Designing a minibinder against a thioredoxin family protein

The target, a thioredoxin family protein from a Dehalococcoidia bacterium: MDIKILGPGCFRCHQLEKTTREVVKELGIDASIEEVKDINEIIAYRILYTPGLVLNGQLVCSGRMPTKEEVAQFITAALDEKEKSTN

The starting minibinder, 88 residues long: GLEDDFKEIAKLVKKDPEKNLKKIAKVVKKYNLELIVEGGIISVPYEVKGVKMAMFEIKENGEGEVAAPPKDFALVRKVVRDIVKALQ

The two are predicted to dock like this:
Amino acid sequence: MDIKILGPGCFRCHQLEKTTREVVKELGIDASIEEVKDINEIIAYRILYTPGLVLNGQLVCSGRMPTKEEVAQFITAALDEKEKSTN
Amino acid sequence: GLEDDFKEIAKLVKKDPEKNLKKIAKVVKKYNLELIVEGGIISVPYEVKGVKMAMFEIKENGEGEVAAPPKDFALVRKVVRDIVKALQ
């Protein structure tokens, strides 16, 4: 799974990244997590407010810090979509 | 400097969050900016190429961070100083 955190690297961005890493670890999934700070790359996702959470190229949350439970739900949904596409 | 100002803002907000956050909101509105308070973090975003992203942020423990690039530091200093003045 490819995960991107969109934003300038602020406290809220770091908190989102920390929460996401915790969920990835707890779910035991293989994921890459990357920060995207370049404004020219960020605007390509059509985001209006940072921080943004991108799962497998799709923006799933923006402008707020989702709860750990919400992040788990987003990741689980993205895994289900990947499973359909590969099968 | 900015670090001392961030600590002072956090201290005053902790004393009276409802009153002092309203004062901060009025100050940032003069600059056509917003105030976001989430997860114990005070965030002041600004618009960069149509995207609102943090200009600076302050934790409730007084730790602060400038997320804006160096070209925007003058704006950060001006907004932060005006906030401190309004809370005094």

All structures and outcomes here come from computation rather than measurement.

The site includes the target's Pro8 to Arg12, where a loop enters a helix, a greasy patch around Ile39, and loops bearing Ile47 to Thr50 and Gly63 to Met65. The binder meets it mainly with β-strands. Each variant is made from, and compared with, the incumbent, meaning the best design so far.

1. Q: Does S43Q impair predicted binding to the target? A: Yes, predicted binding is severely impaired. Binder Ser43, on the second strand, only grazes target Arg12, yet with glutamine there the complex cannot be modelled reliably. The longer side chain may lack room, though so faint a contact does not establish the cause.

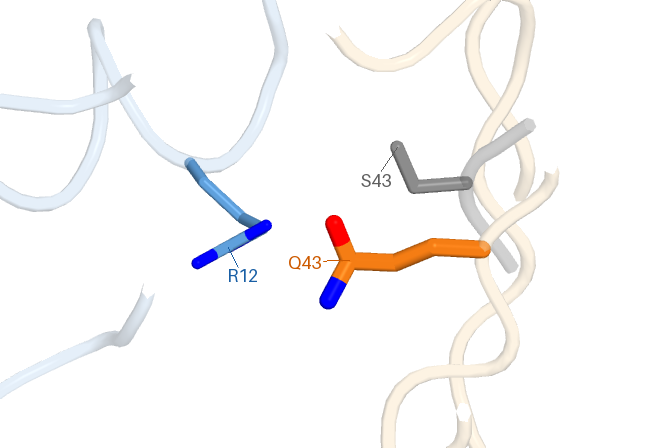
The S43Q substitution beside target Arg12, with the old side chain in gray, the new one in orange and the target residue in blue. Dashes in these pictures mark polar contacts in a single prediction; the text counts only contacts that most of the models share.

2. Q: Does predicted binding get worse or better with E57D? A: Much worse, most likely. Binder Glu57, on the third strand, lies against target Cys10 and Phe11 and hydrogen bonds to the backbone of Phe11 and Arg12. The exposed NH groups at the start of a helix suit a carboxylate. Aspartate keeps the charge but presumably falls short of them, and no dependable binding arrangement emerges.

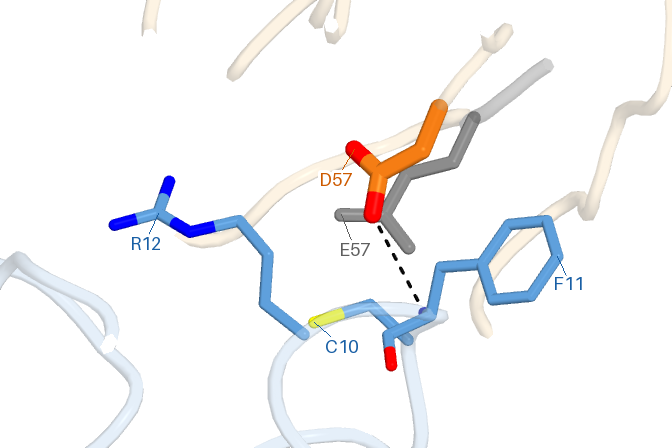
E57D with target Cys10, Phe11 and Arg12.

3. Q: Is modelled binding diminished in the K59Y variant? A: Yes, it is predicted to be diminished. Binder Lys59, on the third strand, rests against target Phe11, and so does tyrosine. Elsewhere, binder Lys52 gains a hydrogen bond to target Tyr49, and binder Met53 reaches target Gly7. These added contacts leave the decline unexplained.

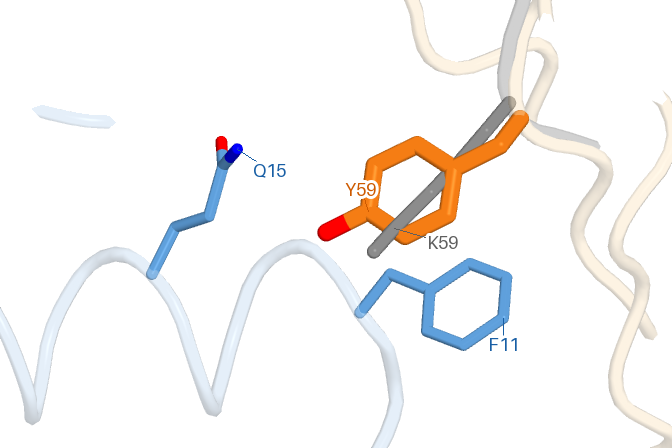
K59Y with target Phe11 and Gln15.

4. Q: Is predicted binding impaired by K59W? A: Yes, it is computed to be impaired. Tryptophan at binder position 59 also keeps the contact with target Phe11. Since both aromatic replacements lose ground, a slender or positively charged side chain may suit this spot better than a ring.

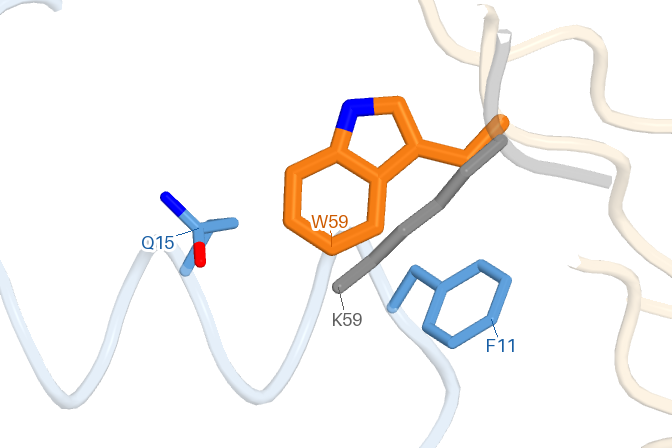
K59W with target Phe11 and Gln15.

5. Q: Is G50A/K52R/K59R/E65A an improvement over the incumbent in predicted binding? A: No, it is a large step backward in the model. In the incumbent, the binder's loop residue Gly50 brushes target Leu48, while binder Lys52 makes backbone hydrogen bonds with target Leu48 and Thr50 and leans on Tyr49. Binder Lys59 and Glu65 both touch target Phe11. The variant cannot be placed with confidence, and the blame cannot be assigned to any one substitution.

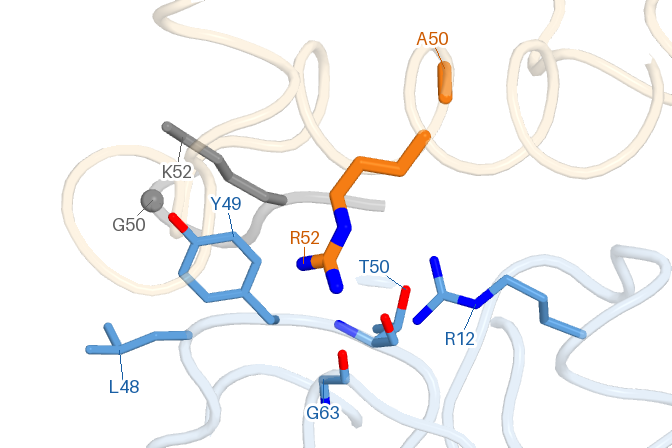
K52R and G50A, with the variant laid onto the earlier design's pose, near target Arg12, Leu48, Tyr49, Thr50 and Gly63.

6. Q: Does E57G impair predicted binding to the target? A: Yes, it is expected to impair binding greatly. Glycine removes the binder side chain that hydrogen bonds to the backbone of target Phe11 and Arg12, and it may also loosen the strand. As with aspartate, no reliable complex results, which suggests that glutamate's reach matters.

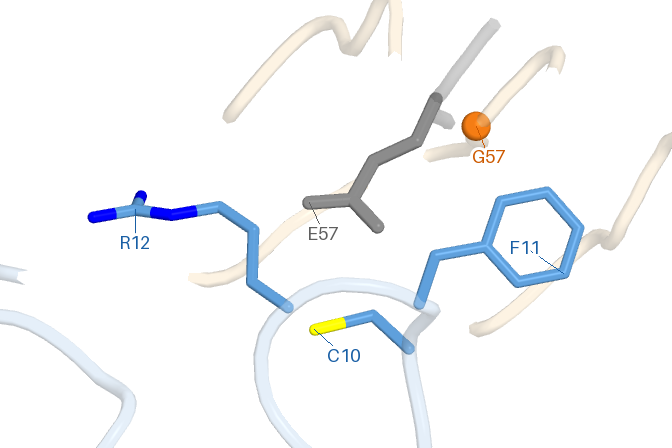
E57G with target Cys10, Phe11 and Arg12.

7. Q: Does predicted binding get worse or better with E65K? A: Better, most likely. Binder Glu65, on the fourth strand, touches target Phe11, whereas lysine lies against both Cys10 and Phe11. Its longer hydrocarbon stem may cover this surface more fully, and its charge may ease repulsion among nearby binder glutamates. This variant replaces the starting design as the incumbent.

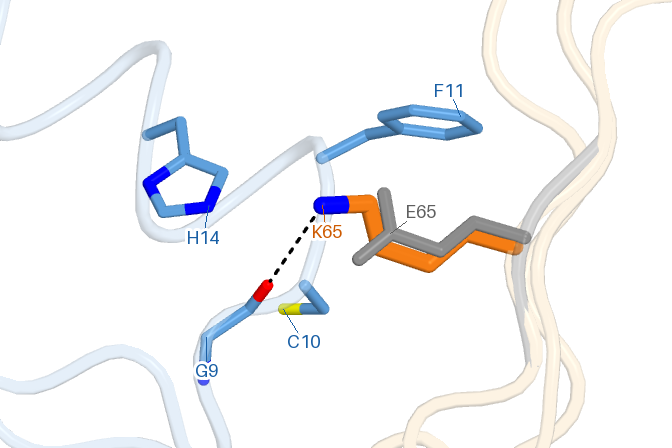
E65K with target Gly9, Cys10, Phe11 and His14.

8. Q: Is modelled binding diminished in the K30R/A67P/F73M/K85E variant? A: No; it is predicted to be enhanced. Binder Ala67, in a loop, touches target Pro8, and proline extends that contact to Cys10. The other substitutions lie on binder helices without lasting target contact. Binder Ala54 loses touch with target Cys10, and binder Glu57 gives up its hydrogen bond to the backbone of target Arg12. Proline could help by stiffening the loop, but its effect is not isolated. All four substitutions are carried forward.

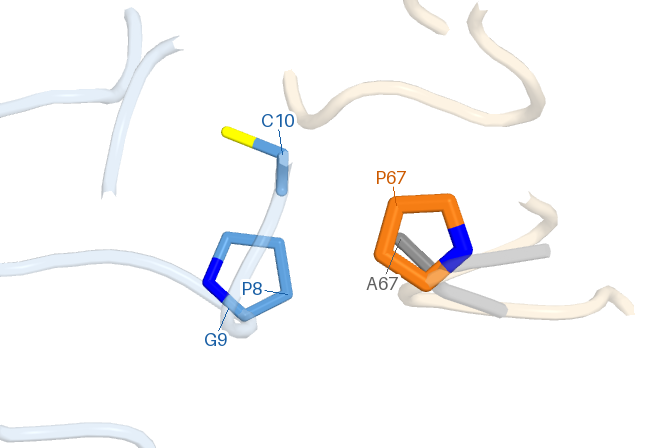
A67P with target Pro8, Gly9 and Cys10.

9. Q: Is E8A an improvement over the incumbent in predicted binding? A: No, it is modelled as on par. Binder position 8, on the first helix, makes no persistent target contact with either side chain. Binder Ile36, Ile41 and Ala54 pick up contacts with target Arg12, Met65 and Cys10, respectively, to no evident benefit. The incumbent stays.

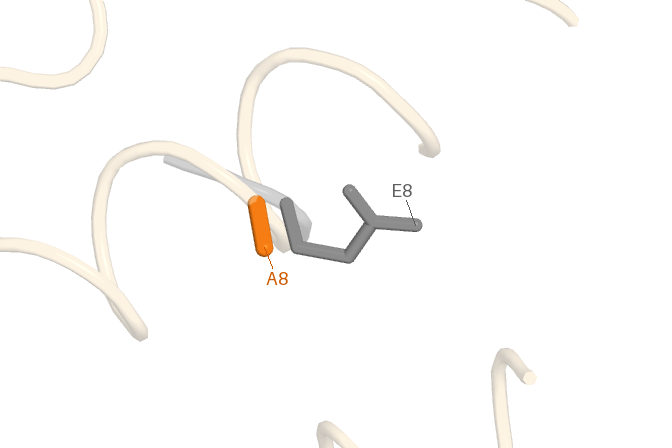
E8A, with no target residue close enough to be drawn.

10. Q: Does P45M impair predicted binding to the target? A: No, it improves predicted binding. Binder Pro45, on the second strand, has no regular contact with the target, while methionine just reaches target Arg12 and Thr50. Binder Ile36 and Glu38 also gain packing against that arginine. Proline lacks a backbone NH and fits poorly in strands, so the benefit may come partly from a more regular sheet. This variant becomes the incumbent.

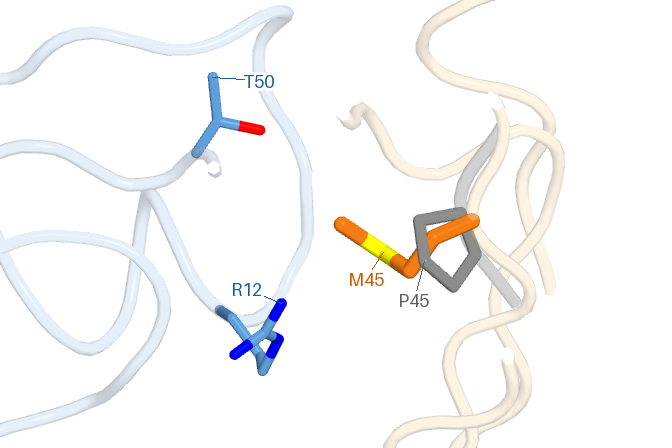
P45M with target Arg12 and Thr50.

11. Q: Does predicted binding get worse or better with M45R? A: Much worse, most likely. Replacing the binder's neutral Met45 with arginine adds contact with target Tyr49 but puts a positive charge close to target Arg12. Binder Glu34 loses its hydrogen bond and packing with target Tyr49, and binder Ile36 parts from target Arg12. Repulsion and these losses probably outweigh new contacts from binder Ala54 and Glu57. Met45 is kept.

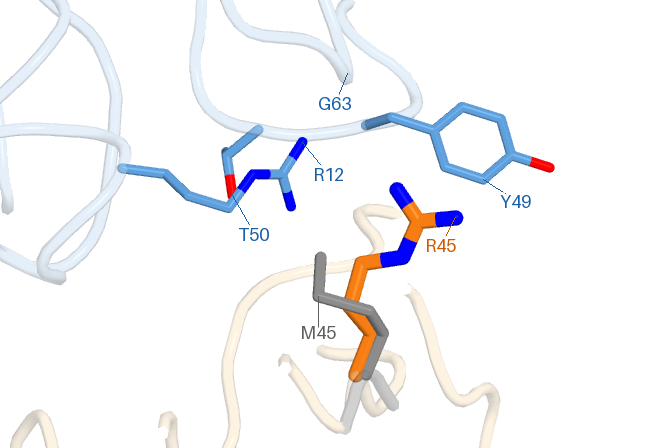
M45R with target Arg12, Tyr49, Thr50 and Gly63.

12. Q: Is modelled binding diminished in the E38A variant? A: Yes, it is predicted to be sharply diminished. Binder Glu38, on the first strand, forms a salt bridge with target Arg12, hydrogen bonds to the backbone of target Met65, and nestles against both residues and Arg64. Alanine does none of this, and binder Ile36 also loses contact with the target's Arg12. The glutamate appears to anchor this edge of the interface.

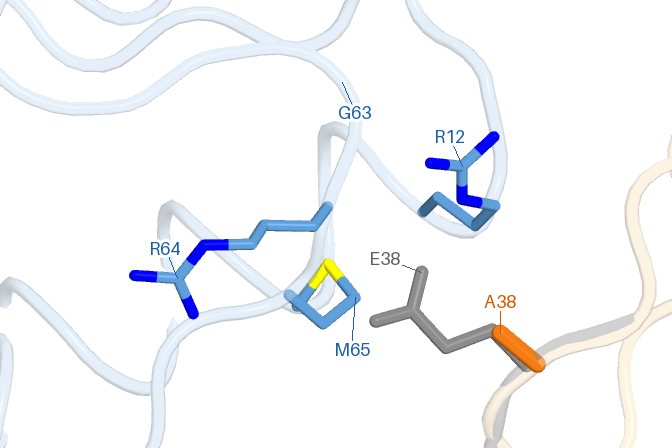
E38A with target Arg12, Gly63, Arg64 and Met65.

13. Q: Is predicted binding impaired by E57Q? A: Yes, it is computed to be impaired. Like binder Glu57, glutamine touches target Cys10 and Phe11 and hydrogen bonds to the Phe11 backbone, although binder Ile36 slips off target Arg12. Taken with aspartate and glycine, this suggests that the right length preserves the arrangement, while negative charge adds a favorable interaction with the start of the target helix.

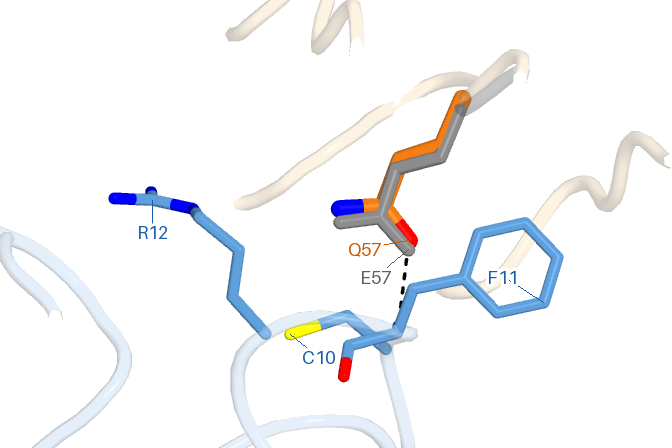
E57Q with target Cys10, Phe11 and Arg12.

14. Q: Is E63D an improvement over the incumbent in predicted binding? A: No, it is on par in the model. Binder Glu63, on the fourth strand, rests against target Phe11, which the shorter aspartate only skims. That contact seems to contribute little, and the substitution is not carried forward.

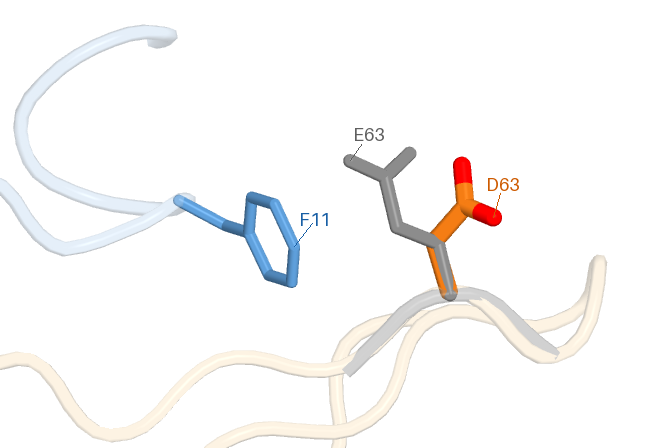
E63D with target Phe11.

15. Q: Does K78R impair predicted binding to the target? A: No; predicted binding is left intact. Binder position 78, on the third helix, keeps its positive charge, and neither side chain consistently meets the target. With nothing gained, the incumbent stands.

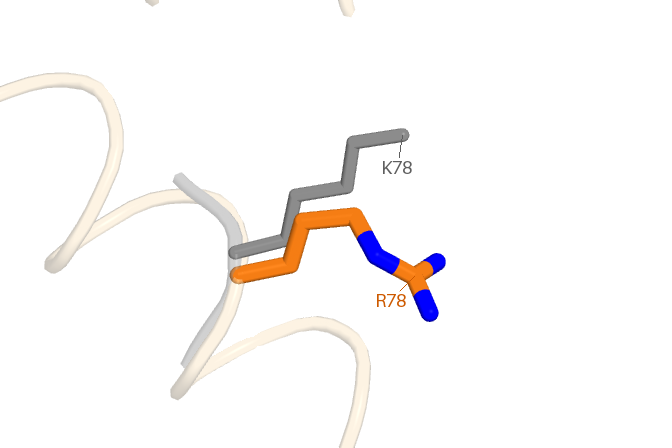
K78R, with no target residue near enough to be shown.

16. Q: Does predicted binding get worse or better with E38K/S43N/E57Q/E63V? A: Much worse, most likely. Lysine reverses the charge of binder Glu38, the salt-bridge partner of target Arg12, and asparagine enlarges binder Ser43 beside the same arginine. The other substitutions remove negative charges next to target Phe11. No trustworthy complex is obtained. The charge reversal is a plausible cause, but E57Q is unfavorable alone, and the contributions cannot be separated.

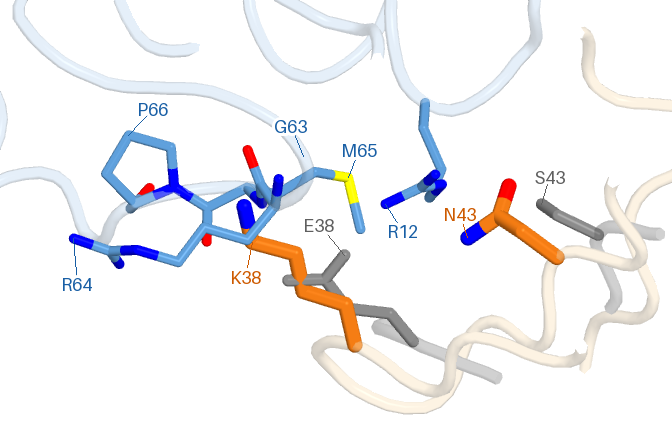
E38K and S43N, with the variant laid onto the earlier design's pose, near target Arg12, Gly63, Arg64, Met65 and Pro66.

17. Q: Is modelled binding diminished in the K52V/E57Y/G64F/A68M variant? A: Yes, it is predicted to be greatly diminished. In the incumbent, binder Lys52 runs along target Leu48 to Thr50, and binder Glu57 hydrogen bonds to the backbone of target Phe11. Binder Gly64 lightly touches that phenylalanine, and binder Ala68 meets target Pro8. The variant's placement is too uncertain to reveal new contacts. Losing Glu57 could be enough, although the other changes may also hurt.

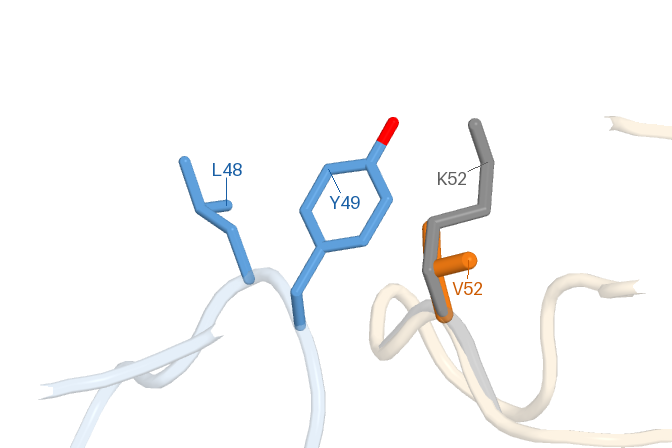
K52V with target Leu48 and Tyr49.

The best design overall is variant 10: GLEDDFKEIAKLVKKDPEKNLKKIAKVVKRYNLELIVEGGIISVMYEVKGVKMAMFEIKENGEGKVPAPPKDMALVRKVVRDIVEALQ

It carries K30R/P45M/E65K/A67P/F73M/K85E, has a confidently modelled interface, and is predicted to bind far better than the starting design.

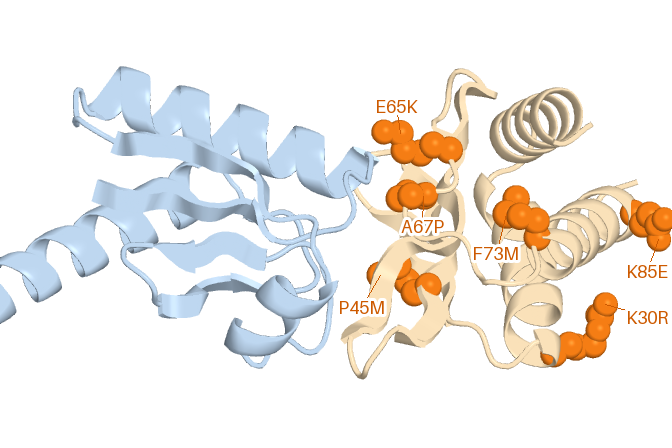
The whole final complex, with the target in pale blue, the binder in pale orange and the side chains that differ from the start as orange spheres.

The predictions favor a binder with two glutamate anchors. Glu38 pairs with target Arg12 and the backbone of target Met65, while Glu57 meets the backbone of target Phe11, where both length and charge appear to count. Around the target's Cys10 and Phe11, they favor lysine at binder positions 59 and 65. Methionine is preferred to proline or arginine at binder position 45, and small serine to glutamine at 43. Binder Pro67 fits against target Pro8 and Cys10, though its support comes only from a combined variant.

The rest of the modelled interface is worth preserving, although no single substitution tests it. Binder Lys52 pairs backbone to backbone with target Leu48 and Thr50, binder Glu34 hydrogen bonds to target Tyr49, and the binder's hydrophobic Val48, Val51 and Met53 cover the patch around target Ile39. The predictions argue against shortening or neutralizing the anchors, putting tyrosine or tryptophan at binder position 59, and bringing positive charge close to target Arg12.